# Mutations in a minibinder against an HTH arsR-type domain-containing protein

The target was an HTH arsR-type domain-containing protein from *Candidatus* Solincola.

Target sequence: MIGNPCGVNEGTDTECPGDRLLHLPDIDEQALAAAADTHKALSDETRLKILAYLQGGELCVCEIVEALGKPQSTVSHHLFLLQNAGLIRSRKQGRWIMYSINDEVFDQRSVFLGGAVS

Starting minibinder sequence: SWRELFEKMSKEELDALNWAYMNNREVGIEQYREAGGDVELFEKIIEAMEEDKEIVMILFEVLMERFPQ

Co-folded model of the target and the binder:
């Protein structure tokens, strides 16, 4: 049994059980950092609106600009942040770039910690 | 530096880079040409942005700093 790491106050109901450290999950620090970046990318109302619009299908920048009523440079910046976090993907359709949800990252467990806990 | 380059470019030139990278390359090239820009430089900048996303980040930082909205 590992010692009592919470044992600032001895011998009363303030003591930790002291054996929980033996059962902690392994942490993948790289995956944890990626999950944190994902949550930073999600922490914006405009980016959440973009994701909501993309749930209905893929859109180009012009269509997203029209839906949001925001300047294109602002929308492009949000799209870049979402794409850089892996939350959306792009593909060429003719001469246009189309954006869509990256379904692989929207598994509920992946969004929480992104596989950082095993 | 990329930041120094972008800080010297006009809004129209920066918007053209944004269009080319995020939306439609052919429209972006035409916008850049109409802004009086050097298309060979434009192509090199786009190629660099495709290879290094930090350059794209710098473009958006400069756009937001110089033309806030």
């Amino acid at each position: 049994m590992i010692g009592n790491p919470c044992g600032v106050n001895e011998g009363t109901d303030t003591e930790c059980p002291g054996d929980r450290l033996l059962h902690l999950p392994d942490i993948d620090e790289q995956a944890l950092a990626a999950a944190a970046d994902t949550h930073k990318a999600l922490s914006d109302e405009t980016r959440l609106k973009i994701l909501a619009y993309l749930q209905g299908g893929e859109l180009c920048v012009c269509e997203i600009v029209e839906a949001l009523g925001k300047p294109q440079s602002t929308v492009s910046h949000h799209l870049f942040l979402l794409q850089n976090a892996g939350l959306i993907r792009s593909r060429k359709q003719g001469r246009w770039i189309m954006y869509s949800i990256n379904d692989e990252v929207f598994d509920q467990r992946s969004v929480f910690l992104g596989g950082a806990v095993s | 530096s990329w930041r120094e380059l972008f800080e010297k470019m006009s809004k129209e030139e920066l918007d053209a880079l944004n269009w080319a990278y995020m939306n439609n390359r052919e429209v972006g090239i035409e916008q850049y040409r109409e802004a009086g820009g050097d298309v060979e430089l434009f192509e090199k900048i786009i190629e660099a942005m495709e290879e290094d996303k930090e350059i794209v980040m710098i473009l958006f930082e400069v756009l937001m700093e110089r033309f806030p909205q």

All structures and binding outcomes below are computed predictions, not experimental measurements.

## Binder helices 2 and 5

At first pass, the variant combining N18K, M22F and F60L was predicted to bind far more weakly than the starting design. In helix 2, binder Asn18 had hydrogen-bonded to target Ser76, while binder Met22 had rested against target Ser76, Leu79, Phe80 and Tyr99, with a backbone hydrogen bond to Tyr99. In helix 5, binder Phe60 had covered target Ser76, His77 and Phe80. The variant could not be placed reliably, and the loss could not be assigned to any one mutation.

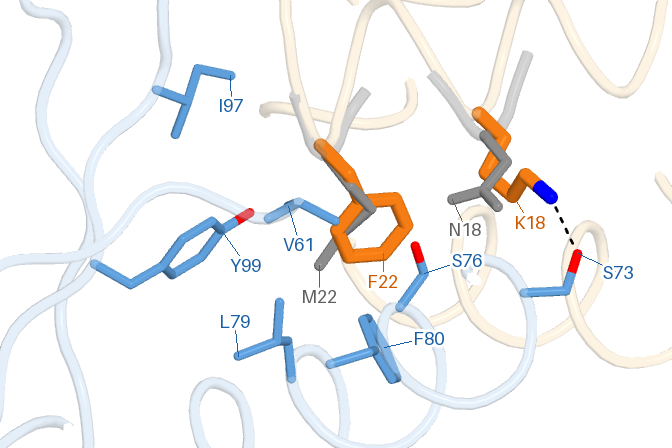
M22F and N18K near target Ser76, Leu79, Phe80 and Tyr99, with old side chains in gray, new ones in orange and target residues in blue. Dashes in these pictures mark polar contacts in a single prediction; some don't hold up in repeat predictions, and the text doesn't count them.

For the L63E variant, predicted binding was essentially unchanged. Leu63 in binder helix 5 had only grazed target Ser73, whereas glutamate lay against it. Binder Asn18 gained a hydrogen bond to target Gln72, and binder Trp19 lost contact with target Trp96. These shifts may have offset each other, and the starting design remained the current lead.

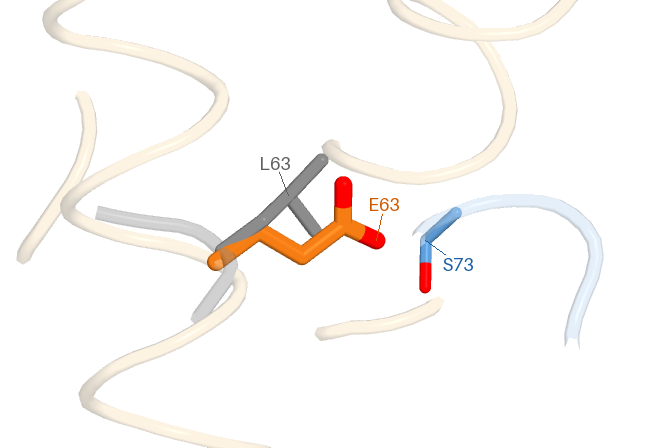
L63E beside target Ser73.

With K53Y, V56D and L63F introduced together in helix 5, the binder was expected to bind much more loosely. Binder Lys53 and Val56 had both leaned on target Phe80, and the variant had no dependable binding geometry. A charged aspartate would be a poor partner for that aromatic ring, although its effect was not separated from those of the new aromatic residues.

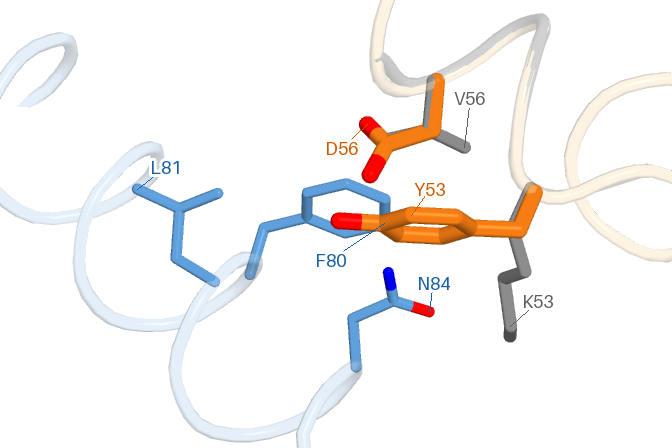
K53Y and V56D, overlaid on the earlier design's pose, near target Phe80, Leu81 and Asn84.

The predicted outcome of A20L for engagement of the target was a loss. Ala20 in binder helix 2 had made only marginal contact with target Ile97, and the leucine variant's position on the target was uncertain. The contacts did not explain the decline.

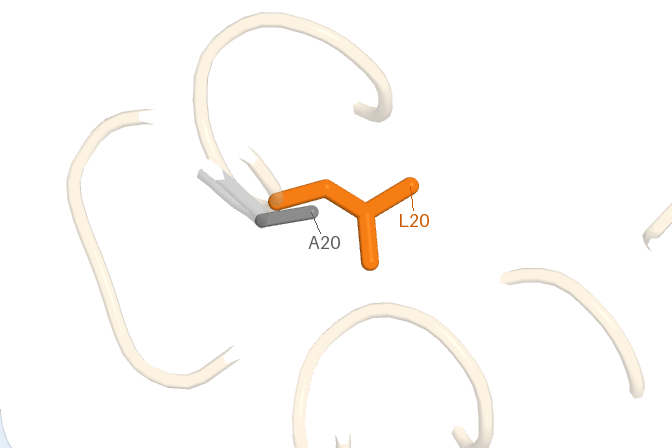
A20L, with no target residue close enough to be drawn.

## Binder helix 2 and target Gln72 to Phe80

Judged against the current lead, N18S conferred improved predicted binding. Binder Asn18 had hydrogen-bonded to target Ser76, whereas serine bonded to target Gln72. Binder Trp19 also lost its contact with target Trp96. The shorter polar side chain may have fitted more easily against this polar stretch of target helix, and the variant became the current lead.

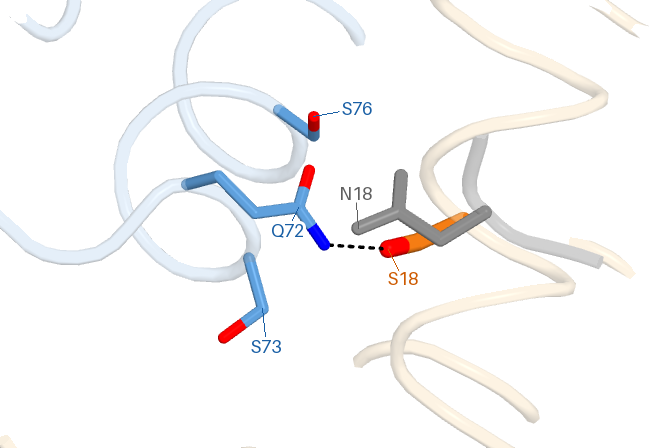
N18S beside target Gln72, Ser73 and Ser76.

M22I appeared in the model to hurt binding severely. Isoleucine kept the contacts of binder Met22 with target Ser76, Leu79, Phe80 and Tyr99, and binder Trp19 newly reached target Val61. However, binder Ser18 lost its hydrogen bond to target Gln72, and binder Asn23 lost both its contact with target Trp96 and its backbone bond to target Ile97. Branching close to the backbone may have displaced helix 2 in a way that flexible methionine did not.

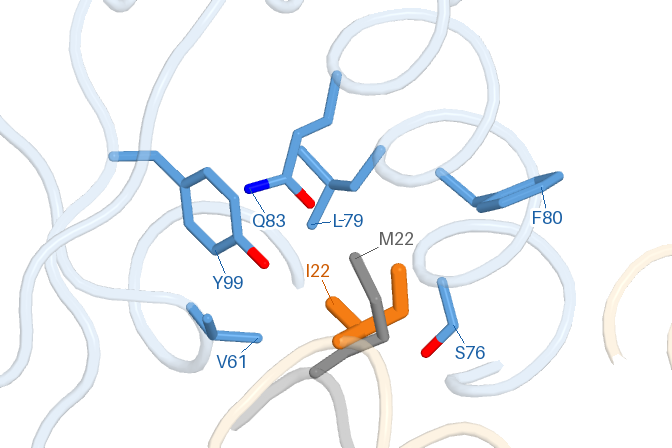
M22I among target Ser76, Leu79, Phe80 and Tyr99.

For the W19M variant, computed binding to the target improved greatly. Trp19 in binder helix 2 had lain against target Cys62 and Gln72, while methionine retained only the Gln72 contact. The gain therefore had no obvious source in the contacts at this position, but replacing a rigid indole with a slender chain may have let the helix settle better. W19M joined N18S in the current lead.

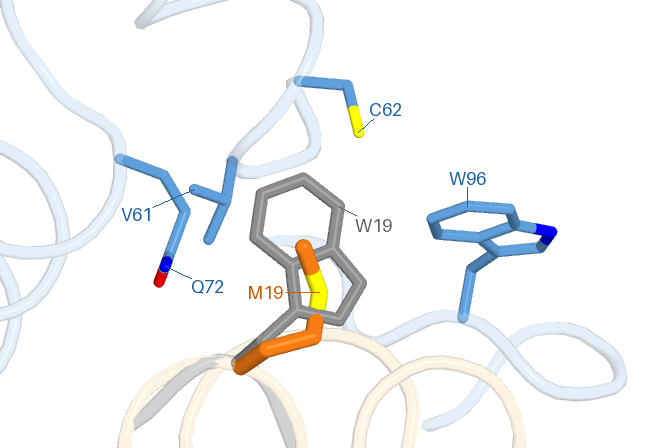
W19M near target Val61, Cys62, Gln72 and Trp96.

## Around target Phe80 and Trp96

Once V56M was introduced, the binder was predicted to hold the target more loosely. Both valine and methionine at this helix 5 position touched target Phe80, so the contacts left the difference unexplained. The longer chain found no additional partner, and Val56 was retained.

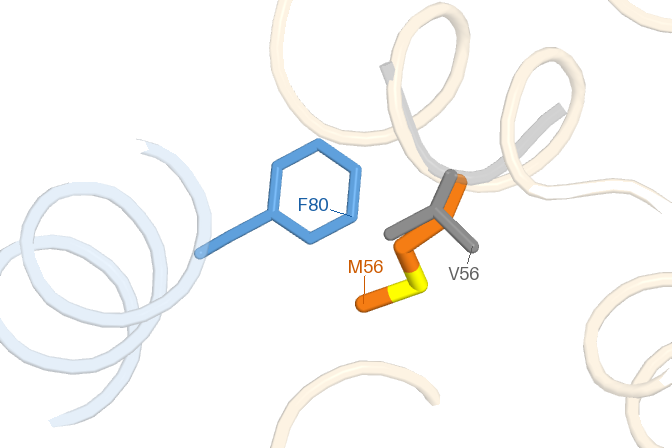
V56M beside target Phe80.

The modelled outcome of N23F was a large loss of binding. Asn23 in binder helix 2 had touched target Val61 and Trp96 and formed a backbone-to-backbone hydrogen bond with Ile97, in a target strand. Phenylalanine preserved these interactions and also reached target Cys60 and Cys62, while binder Asn24 lost its hydrogen bond to the backbone of target Arg95. Despite its wider contact, the ring may have crowded a site where the two main chains met.

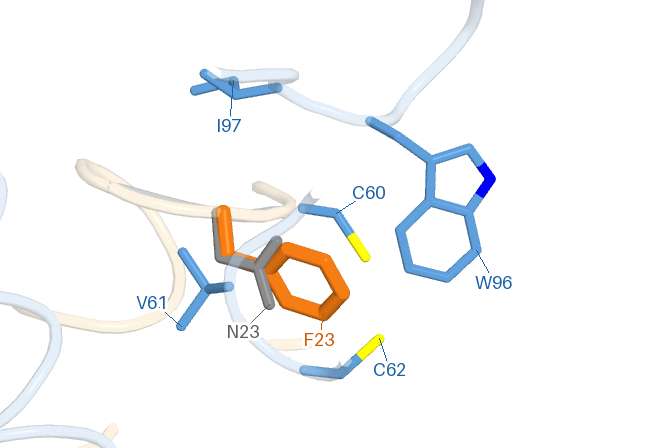
N23F among target Cys60, Val61, Cys62, Trp96 and Ile97.

## Binder position 18 and the target helix

Relative to the current lead, S18K conferred sharply diminished predicted binding. In that lead, binder Ser18 hydrogen-bonded to target Gln72 and Ser76 and sat against Ser73. With lysine, no trustworthy arrangement of the complex emerged, suggesting that a long, charged chain did not fit so near the target helix. The same mutation might have contributed to the first variant's decline.

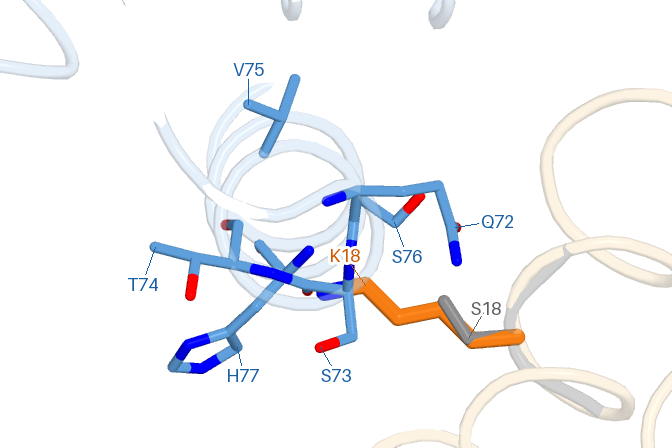
S18K, overlaid on the earlier design's pose, beside target Gln72 to His77.

Restoring the starting residue with S18N also seemed, in the prediction, to weaken binding greatly. Asparagine kept the hydrogen bond to target Ser76 but not the interactions with Gln72 and Ser73. Binder Asp15 lost its hydrogen bond to target Ser73, and binder Met19 parted from target Gln72. Even a modestly larger residue thus appeared to hold this part of helix 2 away from the target, and Ser18 stayed.

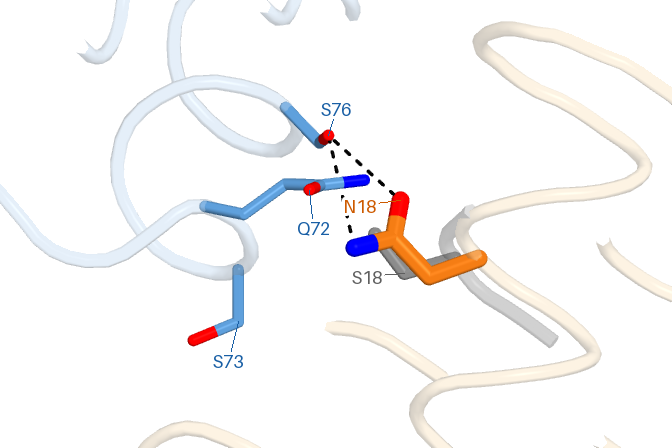
S18N beside target Gln72, Ser73 and Ser76.

## Binder helices 2, 3 and 5

For the variant combining N23G, V27L and L59M, predicted binding improved. Binder Gly23 gave up the asparagine's contacts with target Val61 and Trp96 but kept the backbone bond to Ile97. In binder helix 3, Leu27 rested on target Trp96, which valine had scarcely reached. Position 59 in helix 5 had no stable target contact as either leucine or methionine. Binder Met19 gained contact with target Val61 and a backbone hydrogen bond to Gln72.

Binder Asn24 lost its bond to the backbone of target Arg95, as it had with N23F, so that bond was apparently dispensable. Glycine may have made room while leucine supplied nonpolar cover for Trp96, but no mutation was tested alone. All three were carried into the current lead.

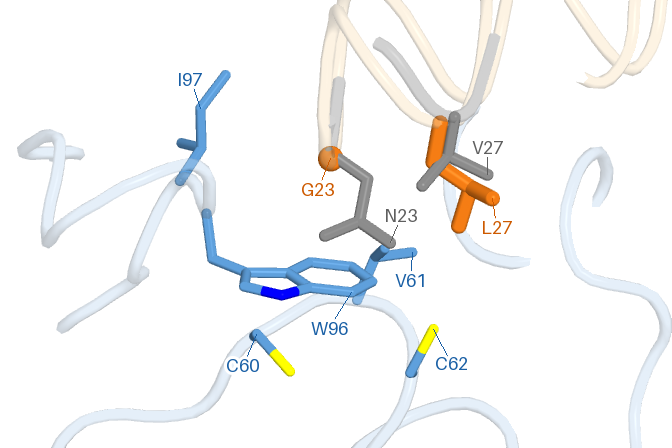
N23G and V27L near target Val61, Trp96 and Ile97.

## The periphery of the interface

With D38E in place, the binder was expected to bind about as before. Neither acidic residue at this binder loop position engaged the target consistently. Elsewhere, binder Tyr21 gained contact with target Phe80, while binder Asp15 and Met19 lost backbone hydrogen bonds to target Gln72. The mutation was not kept.

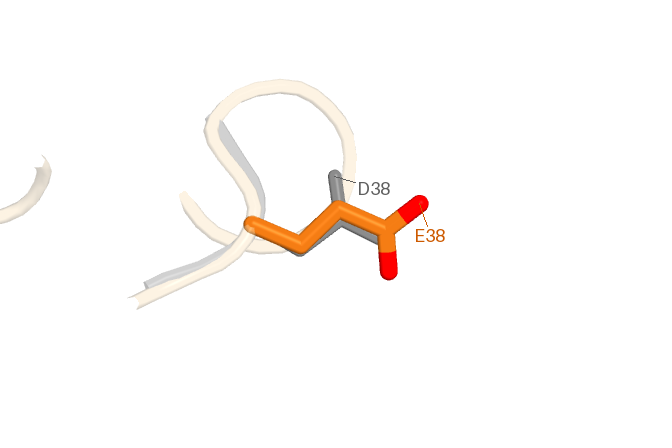
D38E, with no target residue within drawing range.

The computed outcome of Y21I was no appreciable change in binding. Tyr21 in binder helix 2 had merely brushed target Phe80 and Ile97, and isoleucine kept only the faint Ile97 contact. Binder Leu63 also lost contact with target Ser73. The aromatic ring seemed to contribute little, and the current lead stood.

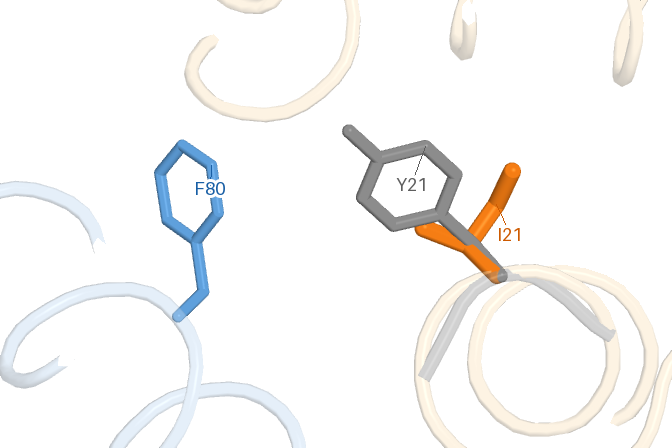
Y21I near target Phe80.

Compared with the current lead, E61D conferred no clear change in predicted binding. Shortening this acidic side chain in binder helix 5 left it, as before, without a lasting target partner. Binder Tyr21 again moved against target Phe80 with no evident benefit, and Glu61 was retained.

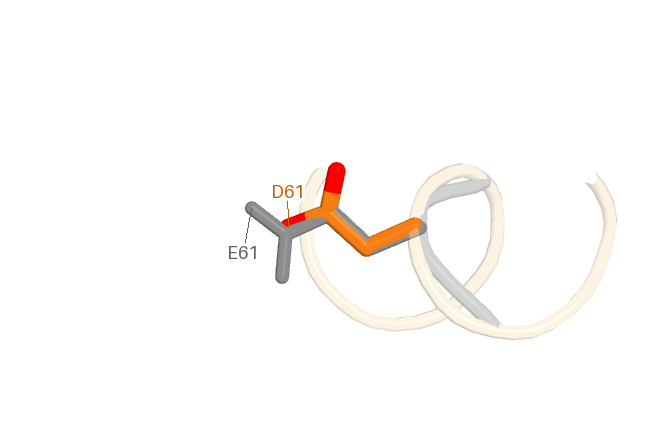
E61D, with no target residue near enough to be shown.

Y21F appeared binding-neutral in the model. Like isoleucine, phenylalanine at binder position 21 only skimmed target Ile97, and the faint contact with Phe80 disappeared. The tyrosine hydroxyl therefore seemed unimportant, and the mutation was not adopted.

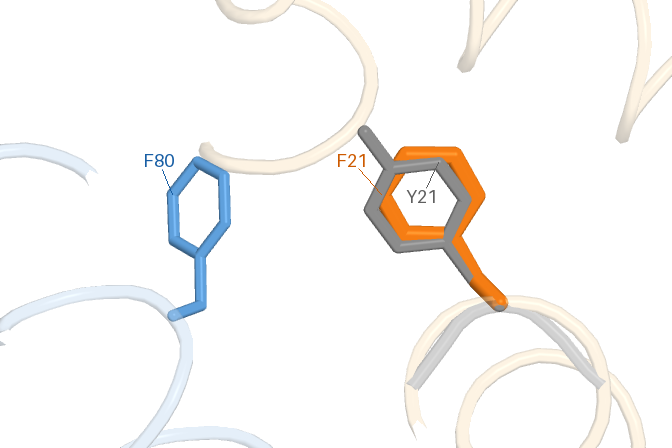
Y21F near target Phe80.

## The resulting interface

The best design carried N18S, W19M, N23G, V27L and L59M. Its interface was modelled with confidence, and its predicted binding was far better than that of the starting design.

Best design sequence: SWRELFEKMSKEELDALSMAYMGNRELGIEQYREAGGDVELFEKIIEAMEEDKEIVMIMFEVLMERFPQ

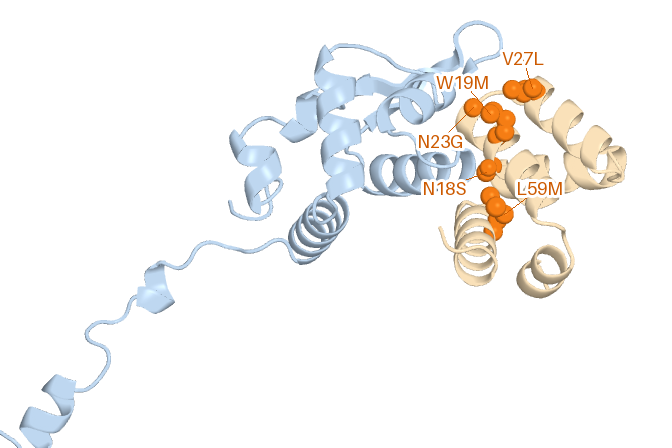
The whole final complex, with the target in pale blue, the binder in pale orange and side chains that differ from the start as orange spheres.

The predictions favored a binder whose helix 2 could approach the target closely. Against target Gln72 and Ser73, this meant a small polar serine at binder position 18, supported by hydrogen bonds from binder Asp15. Flexible, unbranched methionines suited position 19, against target Val61, Gln72 and Trp96, and position 22, against target Ser76, Leu79, Phe80 and Tyr99. Backbone hydrogen bonds tied binder Met22 to target Tyr99 and binder Gly23 to target Ile97. Gly23 and Leu27, the latter covering target Trp96, were favored only as part of a combination.

Binder Asn24 and Glu26 lay against target Arg95. In helix 5, nonpolar Val56, Met57 and Phe60 surrounded target Phe80, with Leu63 on target Ser73 and Met64 on target His77. Binder positions 21, 38, 61 and 63 tolerated the single mutations tried, without predicted gain.

The predictions argued against asparagine or lysine at binder position 18, tryptophan at 19, leucine at 20, isoleucine at 22, phenylalanine at 23 and methionine at 56. Overall, they favored side chains that left room for a close fit over bulkier ones, even where the extra bulk touched more of the target.